Side-chain replacements in an antibody against a bacterial response regulator

The starting design is an antibody Fv whose VH and VL loops sit against a largely helical face of a bacterial response regulator receiver domain-containing protein. All structures and binding outcomes here are computed, not measured.

Target: MVQAPTLLLIDDDADDQEIFSIALQNISTLIRFVISDNCKEALEKLTKDKMFKPDFIFLDLNMPGMSGSQCLAEIKKQKRLKHIPVIIYTTSSGQRDKEETKKLGANYFLTKPTDINKLITILKKILSGEEKFVEAQ

Starting design: VH: EVQLVQSGAEVKKPGSSVKVSCKASGGTFRRSLISWVRQAPGQGLEWMGGIFLLLDLLNYAQKFQGRVTITADESTSTAYMELSSLRSEDTAVYYCARYGFSLDTFPIWGQGTLVTVSS VL: NFMLTQPHSVSESPGKTVTISCTRSSGNIDDSLVYWYQQRPGSAPTTVIYRANKEPSGVPDRFSGSIDSSSNSASLTISGLKTEDEADYYCQSLEFLILLSVFGGGTKLTVL

A model of the two together, with the target as the first chain:
Amino acid sequence: MVQAPTLLLIDDDADDQEIFSIALQNISTLIRFVISDNCKEALEKLTKDKMFKPDFIFLDLNMPGMSGSQCLAEIKKQKRLKHIPVIIYTTSSGQRDKEETKKLGANYFLTKPTDINKLITILKKILSGEEKFVEAQ
Amino acid sequence: EVQLVQSGAEVKKPGSSVKVSCKASGGTFRRSLISWVRQAPGQGLEWMGGIFLLLDLLNYAQKFQGRVTITADESTSTAYMELSSLRSEDTAVYYCARYGFSLDTFPIWGQGTLVTVSS
Amino acid sequence: NFMLTQPHSVSESPGKTVTISCTRSSGNIDDSLVYWYQQRPGSAPTTVIYRANKEPSGVPDRFSGSIDSSSNSASLTISGLKTEDEADYYCQSLEFLILLSVFGGGTKLTVL
């Protein structure tokens, strides 16, 4: 039987956390959803609980302390974690950020949509396994 | 802890309006749906409408369209419900309820505001 | 645009189990947020179930919620009934993104 996915969001913005939560609940109430306000907290969860393995990681680039790019690099260093798809989820739309995160091993780059219905549509595609999404329009 | 405190009971004449306030404590007002629900004596709960500031959502039940106005003031964390053209059948307890959508949040209800419409 | 139908009343003895149904007339109940409320006389409602099957902290685990997609219904089950459970119970379906919500008509639970 297919188990409901577990998603990890690494983002310090409370409004963005709430919007993401609303979007996921609109897709399925069975999805497990874990939030970390910063990368240090996220890495502690990922490394200390070996049974915690999210099916997707959504990572904001703009956070205090360890940057999103540094966080991505740390995740991809770990043998157990490097295969987890990492989607950059950020207000940034710059080409340099897209290229840098791709080189660091990000699977997709998603600029935070201004419309929750667009977010819902994109999340459905990512969760259904559409590998063509590298960036959102 | 989140709490909702509503304005006090009111007695109104038919044809007038009433404005009930709902003040939320805590730091999540902008990210909460504030819903308004009424209950006439001996009757069930009846949804009137709601407001959600984060996504600019506002809607009313069809029954109340044209008579109800729901607003919110983020700076004071206070929502308002105004019902106009009051009739005796509008006599009810009016509740606000706060809905959160983050993990482990559930609806919290205000204490209720009795509005009595009589001549 | 849709209705939620609950039984008008149910009764059962202390220590027994009761199930209160809530059937949605149109659209899929699975596409909405489902809540259950308890209301004692003279008091505001309180949440006993949110997100169809979750209990708030402080709600006894003998309260449980479920969804039956085939009958388009939600259920509140109260096991080990106590006299303090005597109250009115309401279900609610909320389609959040369009802010469309409906309450069931309520069920009076009597504990004999």

Numbering runs sequentially along each chain. VH Arg30 and Arg31 form salt bridges with target Asp15, while VH Ser102 and the backbone of VH Phe101 hydrogen-bond to target Glu18. VH Phe52, VH Phe101 and VL Phe96 gather around target Ile22, and VL Leu97 rests on target Asn26 and Ile116.

Candidate 1 is VH Leu54→His + VH Ser102→His. The leucine lies against target Asp15, Glu18 and Ile19, and the serine bonds to Glu18. Is this variant predicted to bind more strongly or more weakly than the start?

Result: More weakly, so the start is retained. The variant cannot be placed reliably on the target, which leaves the cause unresolved.

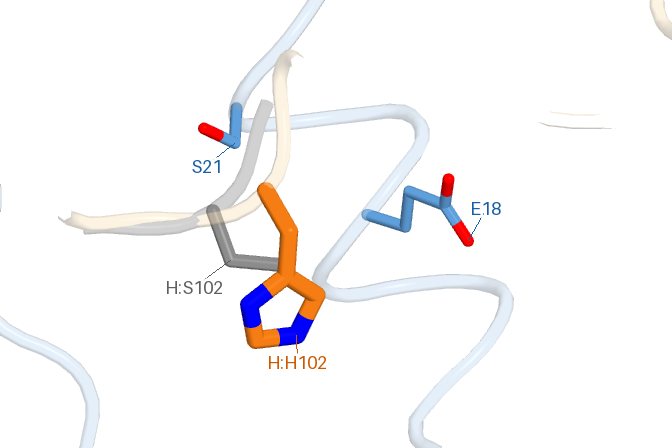
VH Ser102→His beside target Glu18 and Ser21, with the old side chain gray, the new one orange and target residues blue. The close-ups each come from a single predicted structure, whose polar contacts are dashed; the description keeps to bonds found in a majority of the models.

Candidate 2 is VH Arg30→Asn + VH Leu54→Asn. The arginine pairs with target Asp15, which the leucine also covers. Does predicted binding rise?

Result: No, it falls steeply, and the start stays. The modelled placement is uncertain. Asparagine offers neither a positive charge nor leucine's nonpolar surface, and either loss could matter.

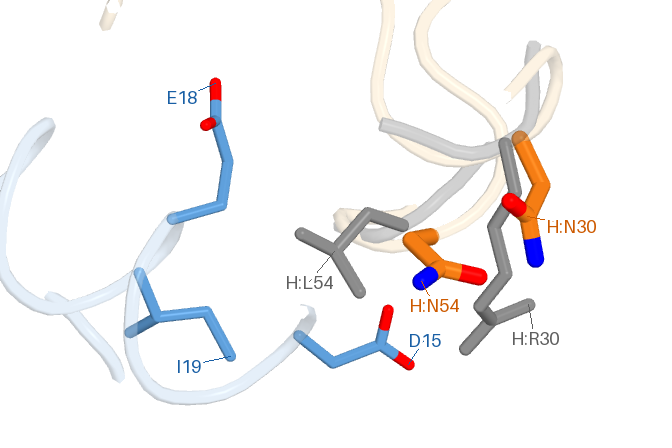
VH Arg30→Asn + VH Leu54→Asn, laid onto the earlier pose, with target Asp15, Glu18 and Ile19.

Candidate 3 is VL Leu33→Pro, replacing a leucine that grazes target Gln25. Which word fits its expected binding, stronger or weaker?

Result: Weaker, and the start is again kept. Proline restricts the backbone and might alter the loop, but there is no dependable pose to confirm this.

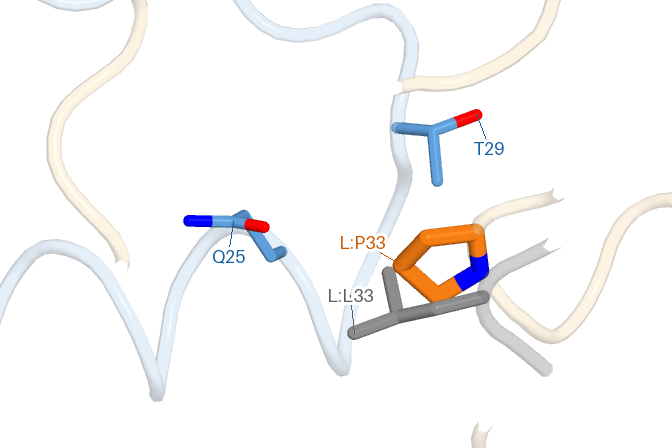
VL Leu33→Pro near target Gln25 and Thr29.

Candidate 4 is VH Gly100→Arg + VL Asp31→Asn. The glycine only just reaches target Glu18, and the aspartate has no lasting target contact. Does the pair enhance modelled binding?

Result: Yes, greatly, and it becomes the best design so far. VH Arg100 lies against target Glu18 and forms a salt bridge with it, while VL Asn31 remains unengaged. VH Ser102 loses its hydrogen bonds to Glu18, and VH Phe101 its bond to target Ser21. The new charge pair plausibly outweighs these losses, though removing the VL charge may also help.

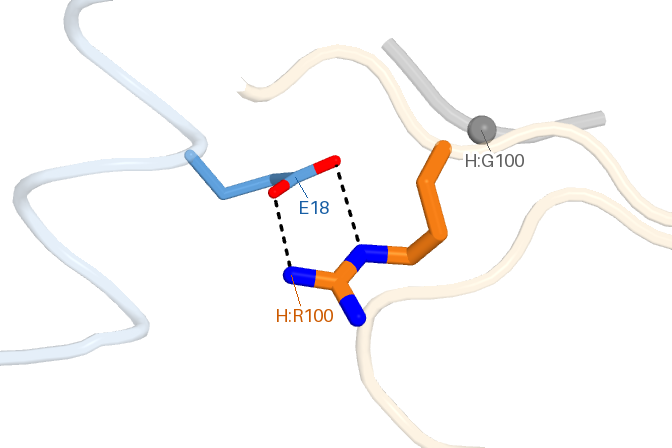
VH Gly100→Arg beside target Glu18.

Candidate 5 applies VL Leu33→Pro to this new design, where the leucine rests against target Gln25. Is it predicted to undermine what the design already does well?

Result: No, it builds on it, and the proline is carried forward. VL Pro33 only brushes target Gln25 and Thr29, but VH Phe101 now packs against Gln25, and VL Asp30 makes a backbone-to-backbone hydrogen bond with Thr29. Since the same replacement hurt earlier, its value appears to depend on the surrounding sequence.

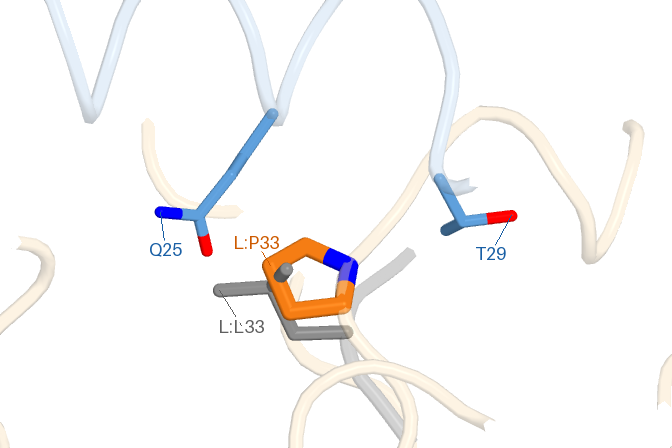
VL Leu33→Pro with target Gln25 and Thr29.

Candidate 6 is VH Phe52→Glu + VL Arg51→Asp. The phenylalanine contacts target Ile22, and the arginine lies along target Gln25 and Phe33. Does this strengthen computed binding?

Result: No, it gets much weaker, and neither replacement is kept. VH Glu52 finds no stable partner. VL Asp51 hydrogen-bonds to Gln25 but gives up the packing, and VH Phe101 loses its backbone bond to Gln25. Acidic groups are probably poor substitutes beside nonpolar Ile22 and Phe33.

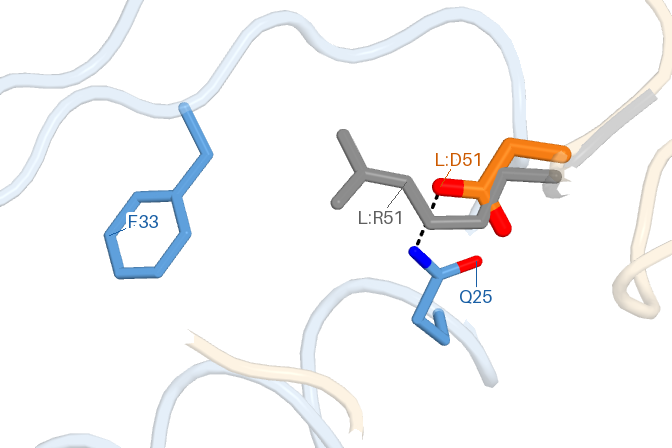
VL Arg51→Asp near target Gln25 and Phe33.

Candidate 7 is VH Ser102→Asp. The serine now lightly touches target Glu18 and Ser21. Is the variant a stronger or weaker predicted binder than the best design so far?

Result: Weaker, so it is set aside. The aspartate puts a negative charge close to Glu18, making repulsion the likely cause. VL Arg51 also loses its packing against target Phe33.

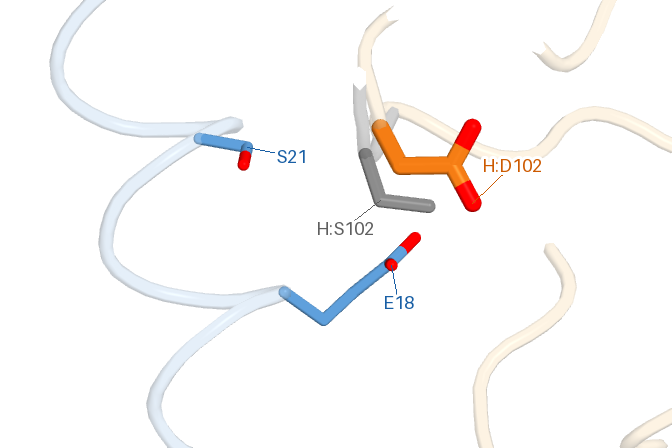
VH Ser102→Asp beside target Glu18 and Ser21.

Candidate 8 is VH Phe101→Pro + VL Phe96→Gln. Both rings contact target Ile22. VH Phe101 also rests on target Gln25 and bonds through its backbone to target Glu18 and Gln25. Does expected binding rise?

Result: No, it drops sharply, and the pair is discarded. The binder shifts: VH Pro101 keeps the Ile22 contact and Gln25 bond but loses the Glu18 bond, and VL Gln96 disengages. Other hydrogen bonds to Gln25 appear, while contacts with target Ile19 and Thr29 are lost. Reduced nonpolar cover and proline's missing backbone NH may both contribute.

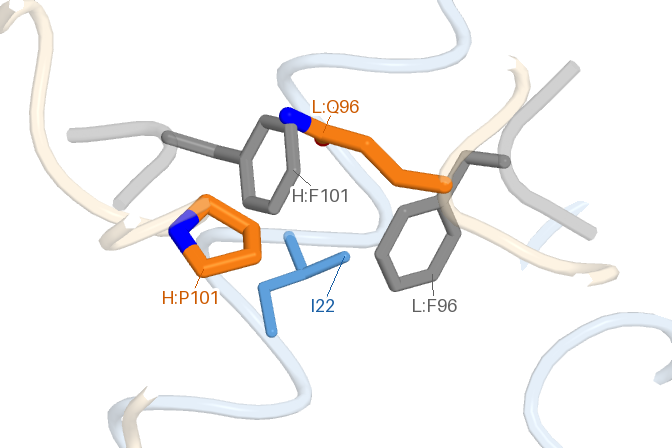
VH Phe101→Pro + VL Phe96→Gln around target Ile22, with the old binder laid onto the new pose.

Candidate 9 is VH Ser102→Ala + VH Leu103→Gly. The serine skims target Glu18 and Ser21, and the leucine skims target Phe33. Is modelled binding stronger or weaker?

Result: Stronger, and both replacements are kept. VH Ala102 settles against target Gln17 and Glu18, while VH Gly103 makes only faint contact with target Phe33 and Ile35. A small neutral side chain may fit well beside Glu18, although glycine's flexibility could also help.

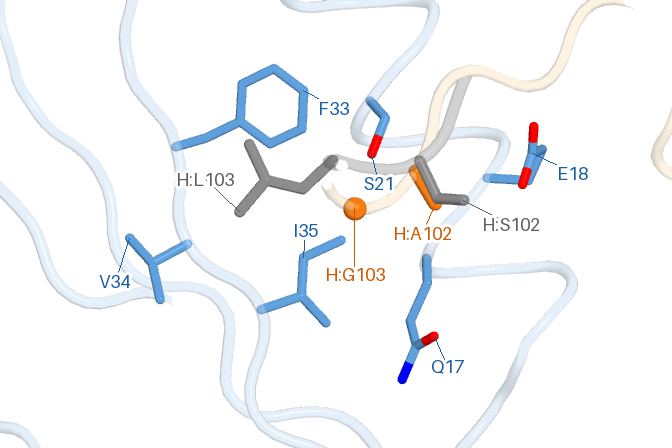
VH Ser102→Ala + VH Leu103→Gly with target Gln17, Glu18, Ser21 and Phe33 through Ile35.

Candidate 10 is VH Leu54→Tyr + VL Asp30→Leu. VH Leu54 covers target Asp15, Glu18 and Ile19, and the aspartate's backbone bonds to target Thr29. Does the variant enhance predicted binding?

Result: No, it reduces it, and the pair is dropped. VL Leu30 keeps the backbone bond and adds contact with the target's own Leu30, and VH Ala102 gains a backbone bond to Glu18. However, VH Tyr54 no longer packs against Glu18, suggesting that the larger ring fits less well.

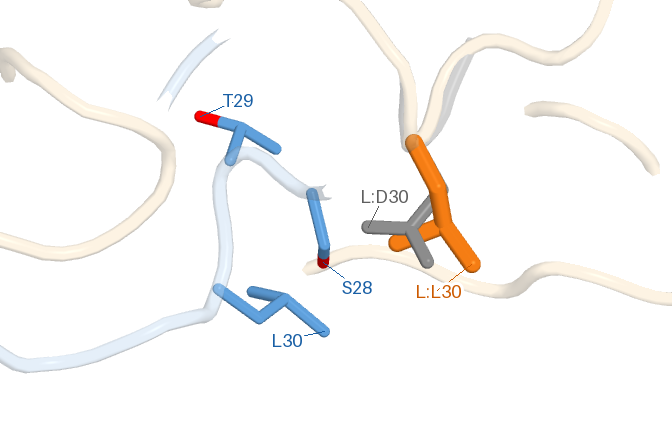
VL Asp30→Leu near target Ser28, Thr29 and Leu30.

Candidate 11 is VL Asp30→Leu + VL Asn31→Thr. The aspartate bonds to target Thr29, and the asparagine lightly touches target Gln25 through Ser28. Does the pair undermine computed binding?

Result: No, it keeps pace, but is not adopted. VL Leu30 again keeps the backbone bond and meets target Leu30, while VL Thr31 stays peripheral. The extra packing seems to add little, and the tie points to VH Tyr54 as the previous candidate's likelier problem.

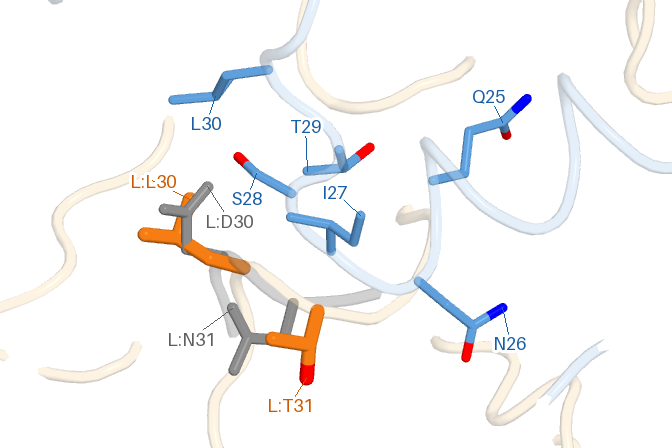
VL Asp30→Leu + VL Asn31→Thr along target Gln25 through Leu30.

Candidate 12 is VH Phe101→Thr + VL Arg51→Phe. The original phenylalanine engages target Glu18, Ile22 and Gln25, and the arginine target Gln25 and Phe33. Is binding expected to strengthen?

Result: No, it weakens, and neither replacement stays. VH Thr101 hydrogen-bonds to Glu18 and contacts target Ser21 and Ile22, but releases Gln25. VL Phe51 makes no persistent contact. Despite some new contacts elsewhere, the looser hold around Gln25 probably costs more.

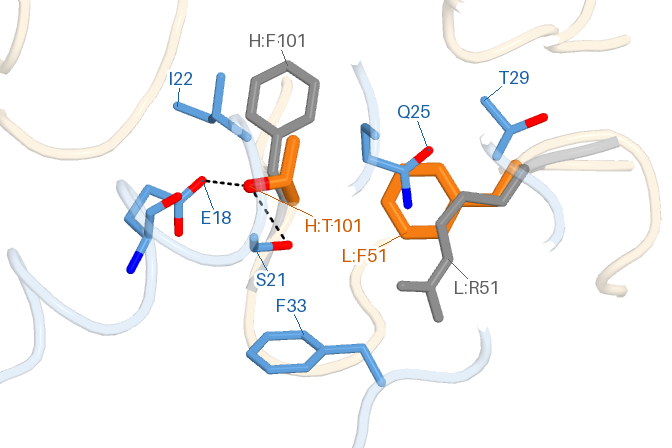
VH Phe101→Thr + VL Arg51→Phe with target Glu18, Ser21, Ile22, Gln25, Thr29 and Phe33.

Candidate 13 is VH Gly103→Tyr + VL Phe96→Ile. The glycine hardly reaches target Phe33 and Ile35, while the phenylalanine sits on target Ile22. Is this a stronger or weaker predicted binder than the best design so far?

Result: Stronger, and both replacements are adopted. VH Tyr103 packs against target Gln17 and Ile35 and hydrogen-bonds to target Gln17 and Asp37. VL Ile96 preserves the Ile22 contact, and VL Asn31 gains a bond to the backbone of target Ile27. Tyrosine's ring and hydroxyl plausibly suit this mixed polar and nonpolar patch, though its effect is not isolated.

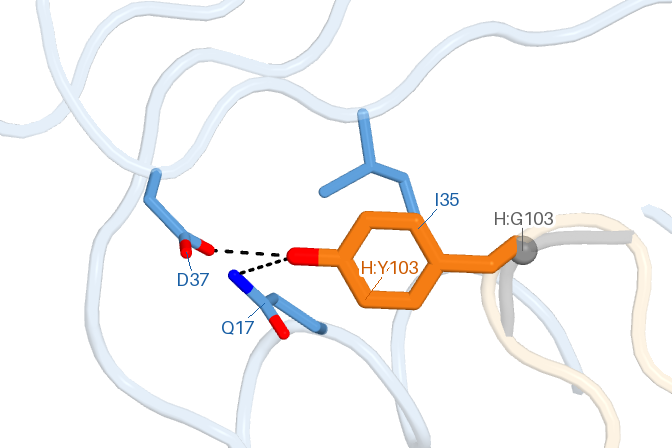
VH Gly103→Tyr with target Gln17, Ile35 and Asp37.

Candidate 14 is VL Ser32→Gly + VL Glu55→Arg. The serine grazes target Gln25 and Thr29, and the glutamate has no consistent target contact. Does modelled binding rise?

Result: No, it stays about level, and the pair is left out. VL Gly32 makes the same faint contacts and VL Arg55 finds no partner, so both positions appear peripheral.

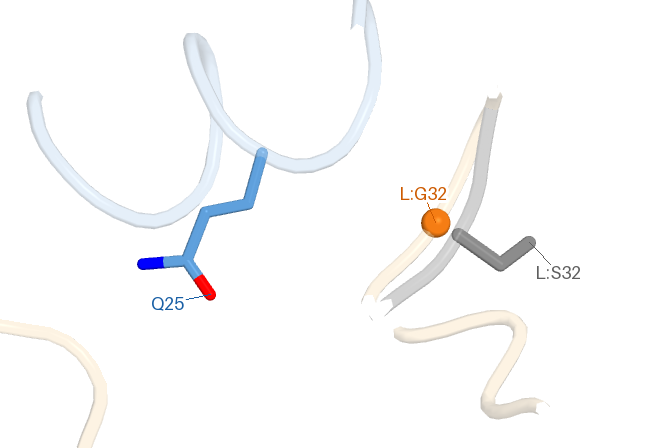
VL Ser32→Gly near target Gln25.

The best design overall is candidate 13, with a confidently modelled interface and far better predicted binding than the start. It carries VH Gly100→Arg + VH Ser102→Ala + VH Leu103→Tyr + VL Asp31→Asn + VL Leu33→Pro + VL Phe96→Ile.

Final design: VH: EVQLVQSGAEVKKPGSSVKVSCKASGGTFRRSLISWVRQAPGQGLEWMGGIFLLLDLLNYAQKFQGRVTITADESTSTAYMELSSLRSEDTAVYYCARYRFAYDTFPIWGQGTLVTVSS VL: NFMLTQPHSVSESPGKTVTISCTRSSGNIDNSPVYWYQQRPGSAPTTVIYRANKEPSGVPDRFSGSIDSSSNSASLTISGLKTEDEADYYCQSLEILILLSVFGGGTKLTVL

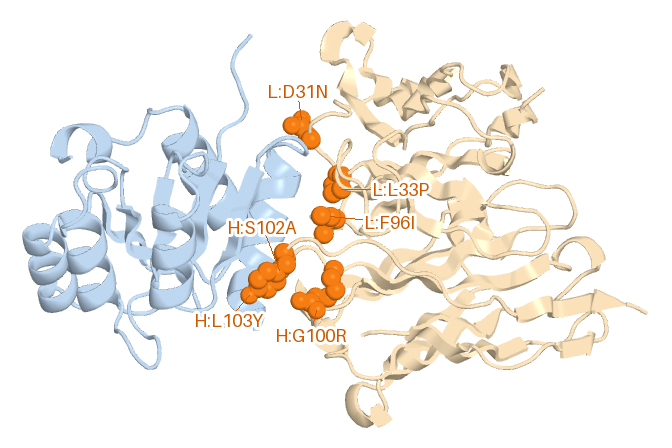
The whole final complex, with the target pale blue, the binder pale orange and side chains that differ from the start as orange spheres.

The predictions favor positive charges facing the target's acidic helix residues: VH Arg30 and Arg31 at Asp15, and VH Arg100 at Glu18. They favor nonpolar cover from VH Leu54 over target Ile19, and from VH Phe52, VH Phe101 and VL Ile96 or Phe96 around target Ile22. The preferred design also has a small neutral residue at VH 102, tyrosine at VH 103, and VL Arg51 against target Gln25 and Phe33. Most of these preferences rest on paired replacements, and VL Pro33 helps only in the design already carrying VH Arg100 and VL Asn31. The predictions argue against a negative charge beside target Glu18, polar substitutes around target Ile22, and loosening the hold on target Gln25.